# Reading a Thioredoxin Binding Surface, One Mutation at a Time

The surface covered here belongs to thioredoxin from *Gemella*, a small redox protein. The binder, a 94-residue minibinder, lies over a patch that joins two kinds of ground: loops beside the active site, offering a tryptophan, a methionine and exposed backbone, and a helical stretch rich in acidic and polar groups. No protein described here was made or tested; structures and binding effects alike are computed.

Target sequence: MREITDKEFFELSKTDSVKVFDFWAPWCGPCRMLAPVLEEVAGEFSNIEFYKVNVDENQEAAGEFGIMSIPTLLIMKNGEVLEEKTGYQPKEALVELLSKF

Starting binder sequence: RRLRGPITREDLLRLFGRFARLREAYPEGSAHDRLVFGRKQAARIYAAYRRSGSLRAADARYAFKIDRFLSRLAAEAGLSDDEFSDEEIARAAQ

This is the structural model for those sequences.
């Protein structure tokens, strides 16, 4: 999954396709547990783009969307938050969630 | 101690003292990680406020979220929110 900056996040989140943004940090154990699950899920949804935002290096997007816990997944389209999930999510929960899009 | 109304520079500086105190009470675990992350956000908000002289609406909302988070952790630890460390205030001024 591609690492992006705050600037790229604000550009990509405004496009008209569904995107998943994983807000994470290297010190976050649950974030590291979620990463392989997200890679697996990404392989099952070719219509959905997946990105990672390192909150230690990129703090503006997390601030704008009030993210206080990581990992947090924002699912976005056209500048709107379609879903927000905090904490670890198992594969089957993510597949069920993303099947709606 | 709780944030009310328009947020002042001193309100933002006070957050750093609250973080320092709670970091001692939560030296590890998920509460600690959230304190570390939240403090970085408070620092970003303060620096932006210092540069522009005003506080963006999104930053004000985040500061209120930080306030609620810190108050909850303090209550869970049995601590009051009453003192700022001089070191934390001095660092915030840079």
């Amino acid at each position: 999954m591609r690492e992006i900056t705050d600037k790229e996040f604000f550009e990509l989140s405004k496009t008209d396709s569904v995107k998943v943004f994983d807000f994470w940090a290297p010190w976050c154990g649950p974030c590291r547990m979620l990463a392989p699950v997200l890679e697996e899920v990404a392989g099952e949804f070719s219509n959905i783009e997946f990105y990672k935002v390192n909150v230690d290096e990129n703090q503006e997007a997390a601030g704008e969307f009030g993210i206080m816990s990581i990992p947090t997944l924002l699912i976005m389209k056209n500048g709107e938050v379609l879903e927000e999930k905090t904490g670890y999510q198992p594969k089957e929960a993510l597949v069920e969630l993303l099947s709606k899009f | 101690r709780r944030l009310r109304g328009p947020i002042t520079r001193e309100d933002l500086l006070r957050l750093f003292g609250r973080f320092a105190r709670l970091r001692e009470a939560y030296p590890e675990g998920s509460a600690h990680d959230r304190l570390v992350f939240g403090r970085k956000q408070a620092a970003r908000i303060y620096a932006a406020y210092r540069r522009s002289g005003s506080l963006r609406a999104a930053d004000a909302r985040y500061a209120f979220k930080i306030d609620r988070f810190l108050s909850r952790l303090a209550a869970e630890a049995g601590l009051s929110d009453d003192e700022f460390s001089d070191e934390e205030i001095a660092r915030a001024a840079q």

On the target, the loops supply W27, V55, D56 and the run G66 to I70, while the helical part supplies Q59, E60, A62, G63 and E64. The binder meets them mainly with helix 2 and helix 3. Each mutant below is built on the template, the best design so far, and is compared with it. The starting binder is the first template.

## 1. R44N and Y62M

The first mutant carries R44N on helix 2 and Y62M on helix 3, and it underperforms the template in silico. In the template, R44 packs on target Q59. Y62 packs on G63, G66, I67 and M68, and its side chain hydrogen-bonds to the backbone of I67. The model settles on no reliable placement for either new side chain. Methionine is nonpolar and cannot replace tyrosine's hydrogen bond, which may explain part of the loss. The template stays.

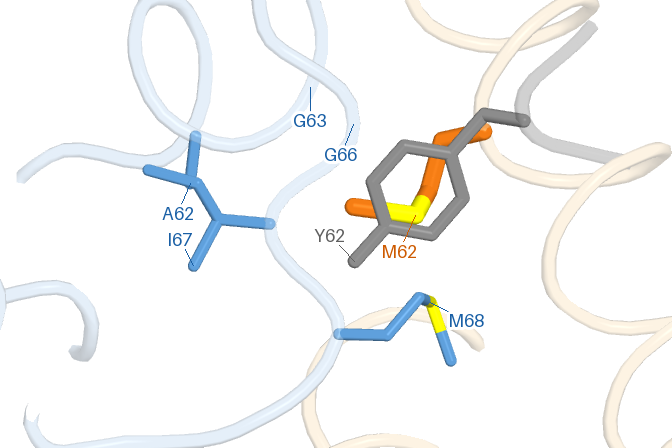
Y62M, with the old side chain in gray, the new one in orange, and target residues A62, G63, G66, I67 and M68 in blue. Each close-up shows one of several predicted models, with close polar atoms joined by dashes; the description keeps to bonds found in a majority of the models.

## 2. K65M and I66Y

Two neighbors on helix 3 change together, K65M and I66Y, and predicted binding is weaker. K65 had been hydrogen-bonding to the backbone of target G66 while packing on G66 and M68; I66 packed on M68. Neither replacement has a dependable modelled position. Methionine cannot make lysine's hydrogen bond, a likely cost, though the larger tyrosine next door may share the blame. The template is unchanged.

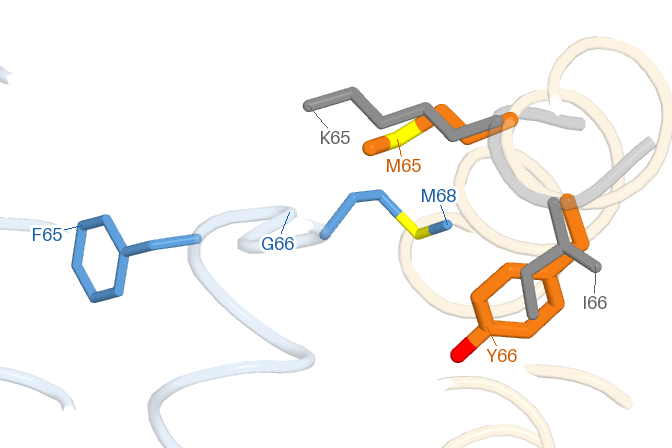
K65M and I66Y laid onto the template's pose, near target residues F65, G66 and M68.

## 3. D33V and R44F

With D33V and R44F, both on helix 2, the mutant comes out behind in the prediction. D33 packs on target W27 and R44 on Q59, and the model cannot place V33 or F44 with confidence. Both mutations swap a charged side chain for a nonpolar one. Beside polar Q59, phenylalanine is probably a poor exchange, but the pair does not show which mutation matters more. The template holds.

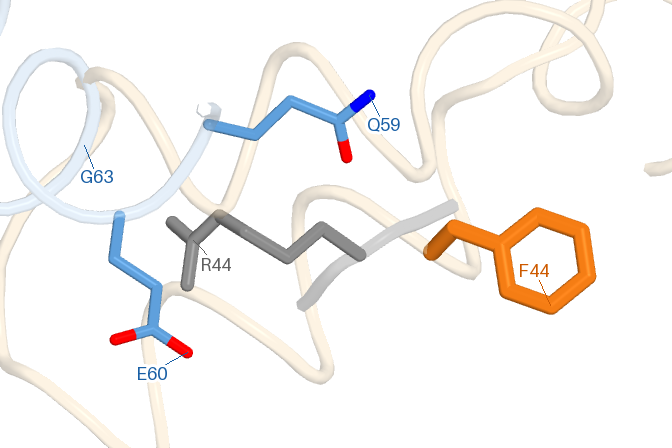
R44F laid onto the template's pose, near target residues Q59, E60 and G63.

## 4. K40M and I66M

This mutant joins K40M on helix 2 to I66M on helix 3, and it outperforms the template in silico. K40 made a salt bridge with target D56; M40 gives that up but still packs on D56. M66 keeps the packing on M68 that I66 had. Elsewhere, R34 gains packing on S69, and K65 loses its packing on G66. A flexible, nonpolar methionine plausibly suits M68, yet the gain belongs to the pair. Both mutations carry forward into a new template.

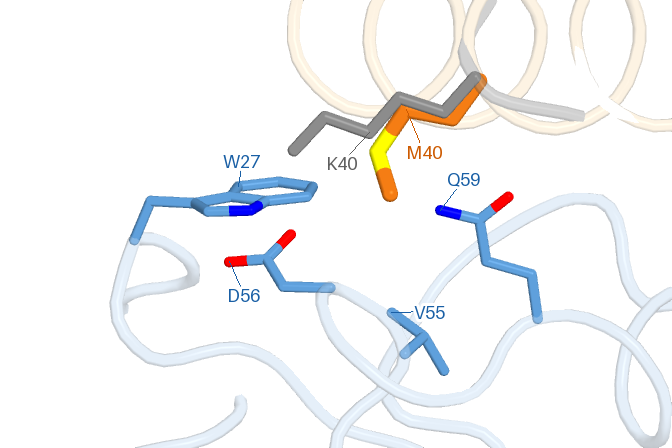
K40M, near target residues W27, V55, D56 and Q59.

## 5. F37L and A58L

F37L on helix 2 and A58L on helix 3 arrive together, and the mutant falls far behind in the prediction. F37 packs on target W27, V55, I67 and M68, at the center of the loop contacts, while A58 packs on E64. The model gives no trustworthy position for either leucine. At 58 a small side chain becomes a bulky nonpolar one next to an acid, a plausible source of trouble, but this mutant alone cannot separate the two. Neither mutation is kept.

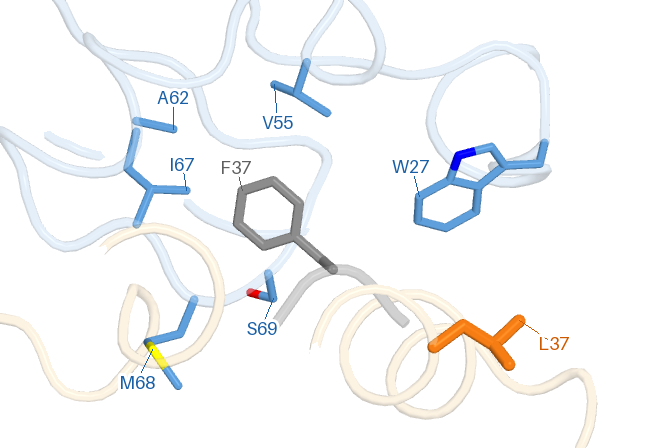
F37L laid onto the template's pose, near target residues W27, V55, A62, I67, M68 and S69.

## 6. D33S and M66H

Here D33S on helix 2 is paired with M66H on helix 3, and predicted binding is much weaker. D33 had packed on target W27 and M66 on M68; the modelled positions of S33 and H66 are both uncertain. Histidine is more polar than methionine and so probably a worse partner for M68. Serine is also smaller than aspartate, so position 33 may contribute too. The template remains.

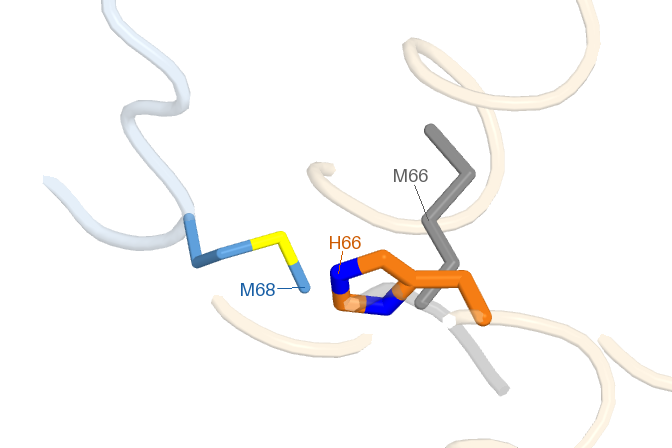
M66H laid onto the template's pose, near target residue M68.

## 7. F37L

F37L now stands alone, and the mutant outperforms the template by a wide margin in silico. L37 packs on target V55, M68 and S69, where F37 had packed on W27, V55, I67 and M68. Leucine remains nonpolar, which fits V55 and M68, but the contacts do not explain why it should beat phenylalanine so clearly. The result also casts suspicion on A58L in the earlier pair, since F37L is not harmful by itself on the same template. L37 is carried forward.

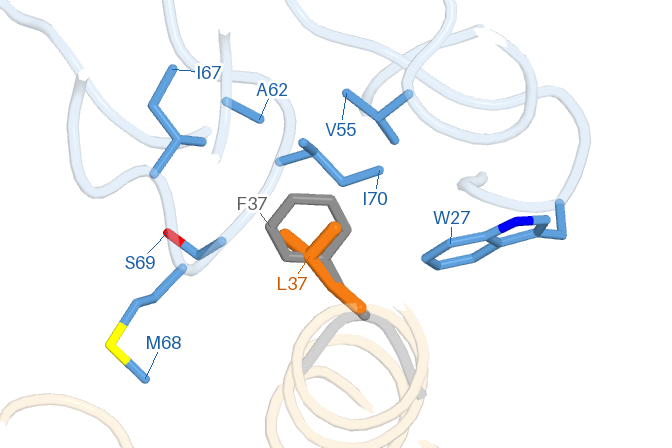
F37L, near target residues W27, V55, A62, I67, M68, S69 and I70.

## 8. R44K and K65R

R44K on helix 2 and K65R on helix 3 both preserve positive charge, yet the mutant comes out far behind in the prediction. In the current template, R44 packs on target Q59 and E60 and forms a salt bridge with E60. K65 hydrogen-bonds to the backbone of G66 and packs on M68. Neither new side chain is placed reliably. Since charge is conserved, the size and shape of these side chains probably matter as well. The template stands.

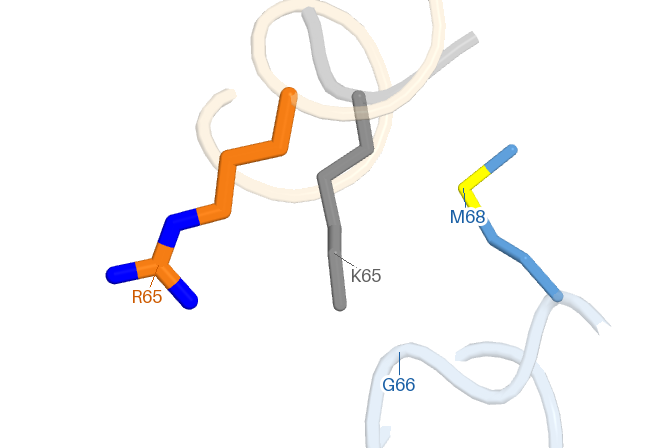
K65R laid onto the template's pose, near target residues G66 and M68.

## 9. R50E

R50E reverses a charge on helix 2, and predicted binding is about the same. Neither R50 nor E50 makes a steady contact with the target. A position this detached from the interface would be expected to have little direct influence, even when its charge flips. The mutation is not carried forward.

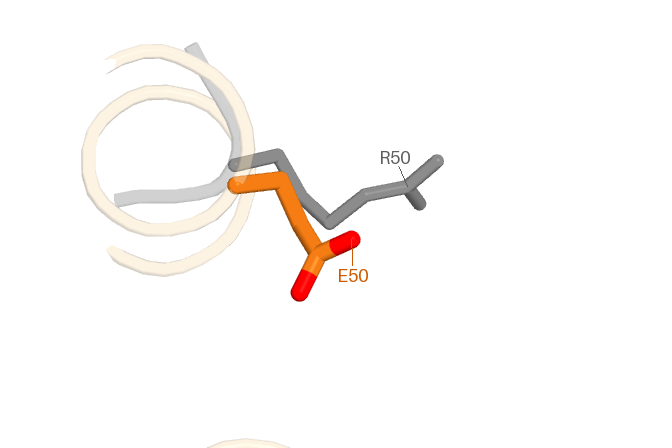
R50E, with no target residue close enough to be drawn.

## 10. R34Y and L37R

Two helix 2 positions change, R34Y and L37R, and the mutant underperforms badly in silico. R34 packs on target S69; L37 packs on V55, M68 and S69. The model is unsure where Y34 and R37 go. Placing a charged arginine where leucine met nonpolar V55 and M68 is a likely cause, though R34Y could add to it. The template is retained.

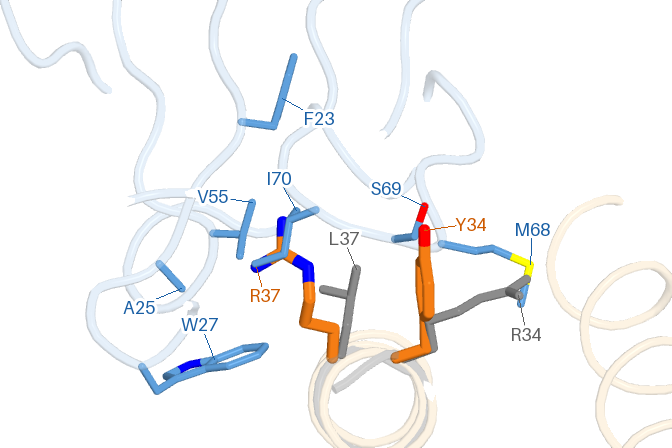
L37R and R34Y laid onto the template's pose, near target residues F23, A25, W27, V55, M68, S69 and I70.

## 11. R34P and F69Y

R34P on helix 2 joins F69Y on helix 3, and predicted binding is far weaker. P34 packs on target M68 instead of S69, while Y69 still packs on M68 as F69 did. Contact therefore survives at both positions, and its loss cannot be the explanation. Proline tends to disrupt a helix when placed within it, which may be the problem here, but the added hydroxyl of Y69 is not cleared. The template does not change.

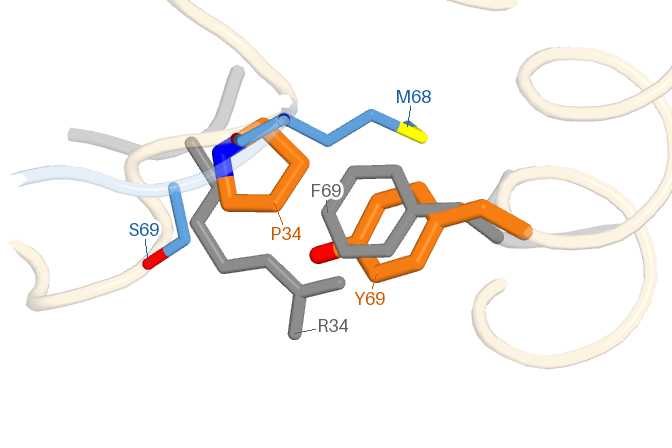
R34P and F69Y, near target residues M68 and S69.

## 12. S30P and R50E

S30P is added to R50E, both on helix 2, and the mutant comes out ahead in the prediction. Neither position steadily touches the target, before or after, so the contacts do not explain the gain. R50E alone made no real difference on this same template, which points to S30P or to the two acting together. Proline's rigidity might steady the binder's own backbone. Both mutations enter the new template.

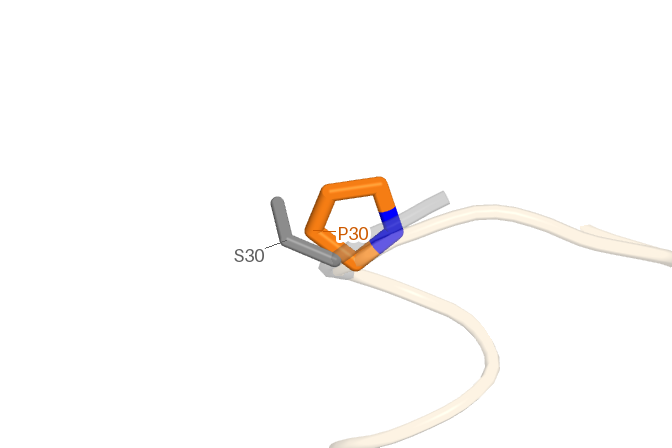
S30P, with no target residue close enough to be drawn.

## 13. A58V and K65Y

On helix 3, A58V and K65Y are introduced together, and the mutant lands far behind the template in silico. A58 packs on target E64, while K65 hydrogen-bonds to the backbone of G66 and packs on M68. Neither V58 nor Y65 receives a confident placement. Losing lysine's charge and flexible reach is one possible cause; the bulkier side chain at 58 is another. The template is kept.

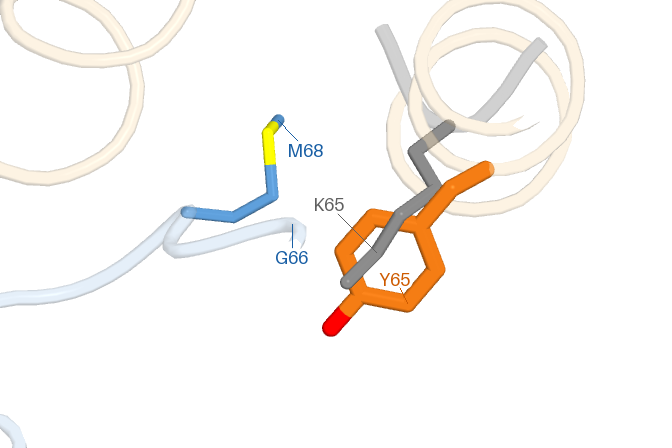
K65Y in the mutant that also carries A58V, near target residues G66 and M68.

## 14. K65Y

K65Y is now tested alone, and predicted binding is again far weaker. Y65 still packs on target M68, but the hydrogen bond to the backbone of G66 is gone. That loss is the likeliest reason, since the packing persists. K65Y is thus enough to cause a large predicted drop, leaving the effect of A58V unresolved. The template stays in place.

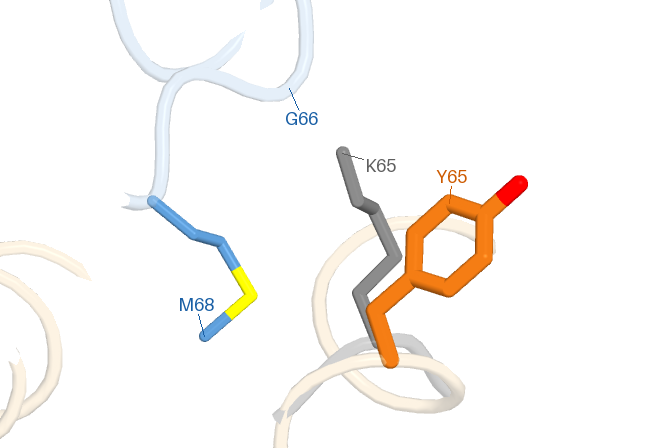
K65Y as a single mutation, near target residues G66 and M68.

## 15. R56H

R56H alters a loop residue, and the mutant roughly ties with the template in the prediction. R56 forms salt bridges with target E60 and E64; H56 makes only slight contact with E64. Opposite charges suit each other here, yet losing them costs little in the model, perhaps because this contact lies on polar ground and adds little overall. The template keeps R56.

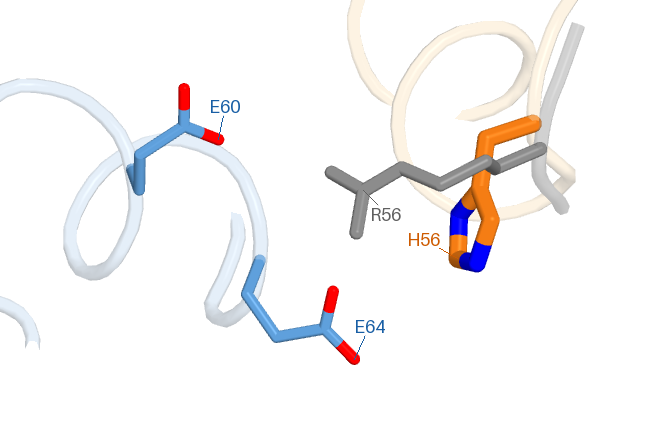
R56H, near target residues E60 and E64.

## 16. D33N and Q41R

With D33N and Q41R on helix 2, the mutant underperforms by a large margin in silico. D33 packs on target W27, and Q41's side chain hydrogen-bonds to the backbone of Q59. The model places neither N33 nor R41 with confidence. Asparagine is close to aspartate in size but uncharged, while arginine is longer than glutamine and charged; either change could upset the fit. The template persists.

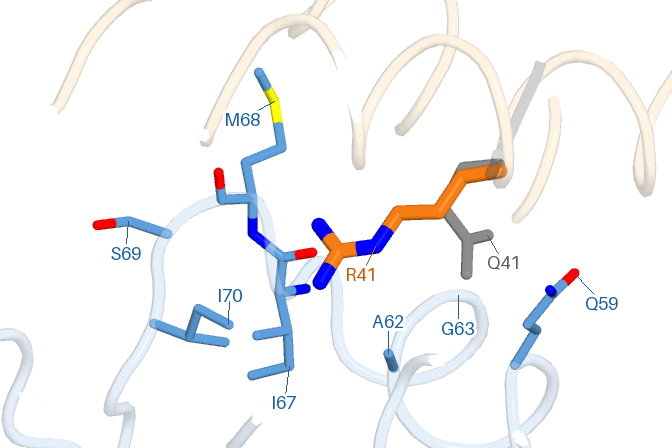
Q41R laid onto the template's pose, near target residues Q59, A62, G63, I67, M68, S69 and I70.

## 17. L37I and F69K

L37I on helix 2 is combined with F69K on helix 3, and predicted binding is much weaker. I37 packs on target W27, M68, S69 and I70, losing V55 but touching more residues than L37 did. K69 still packs on M68. The number of contacts clearly does not settle the matter. A charged lysine in place of an aromatic ring beside nonpolar M68 is a probable cost, though L37I may contribute. The template survives intact.

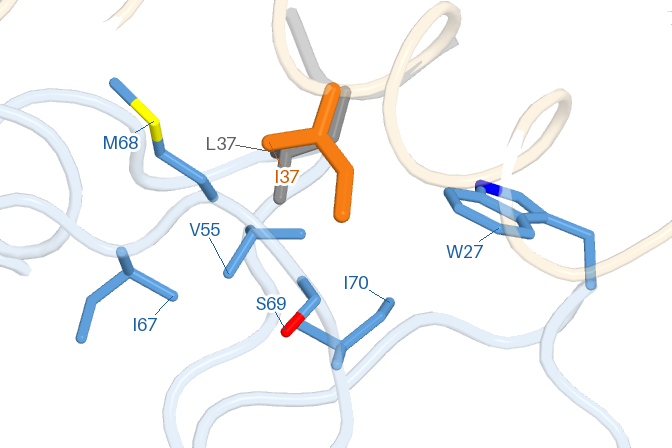
L37I, near target residues W27, V55, I67, M68, S69 and I70.

## 18. R34I and R56Y

R34I on helix 2 and R56Y in the loop make a mutant that comes out far behind in the prediction. I34 packs on target M68 and S69, while Y56 only grazes E64. Elsewhere, L37 loses its packing on S69 and R44 its salt bridge with E60. Removing two positive charges near an acidic stretch may weaken the match. R56H was tolerated, so suspicion leans toward R34I, but tyrosine is not histidine and the pair leaves doubt. The template is not replaced.

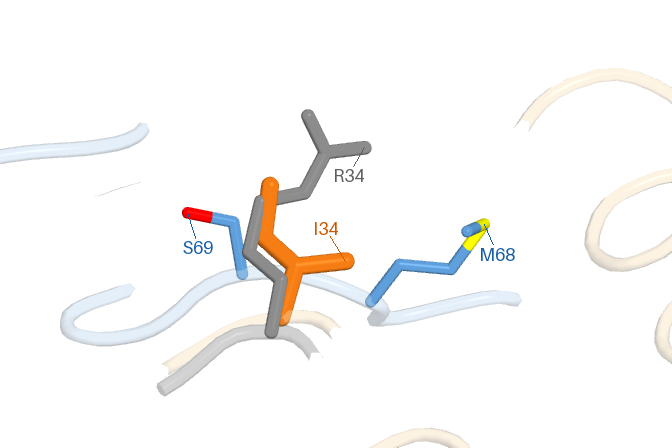
R34I, near target residues M68 and S69.

## The best design

The best design is the template set by S30P with R50E, which also carries K40M, I66M and F37L. Its predicted binding is far stronger than the starting binder's, and its modelled interface is confident.

Final binder sequence: RRLRGPITREDLLRLFGRFARLREAYPEGPAHDRLVLGRMQAARIYAAYERSGSLRAADARYAFKMDRFLSRLAAEAGLSDDEFSDEEIARAAQ

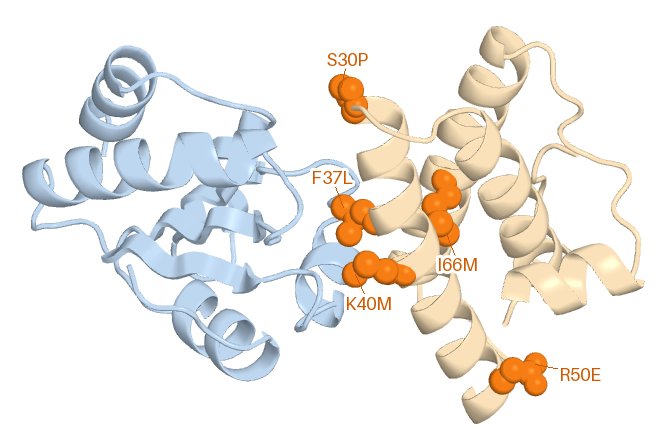
The whole final complex, with the target in pale blue, the binder in pale orange, and side chains that differ from the start as orange spheres.

## What this target wants from a binder

The predictions favor a nonpolar center flanked by polar, well-fitted contacts. Around target V55 and M68, position 37 does best with leucine. Phenylalanine is workable, while arginine and isoleucine appear only in mutants that fall far behind, each with a second mutation. Methionine at 66 is favored beside M68, and F69 is best left aromatic and without a hydroxyl, though its variants were never isolated.

K65 has the clearest case for staying: tyrosine alone brings a large predicted loss, and methionine and arginine fare poorly in pairs. Keeping Y62 and Q41, which hydrogen-bond to the target's backbone, is also prudent, on thinner evidence. Toward Q59 and E60, arginine at 44 is preferred over asparagine, phenylalanine and lysine, again only in pairs. D33 beside W27, R34 beside S69 and small A58 beside E64 follow the same pattern: every mutant that changes them falls behind, but always with a partner mutation.

Not every charge is precious. The salt bridge from K40 to D56 can give way to methionine in a pair that gains, and R56 can become histidine at little predicted cost. Finally, positions away from the target can still count, as S30P with R50E suggests. The things to avoid are charge against the nonpolar center, bulk at position 58, and the assumption that more contacts mean stronger predicted binding.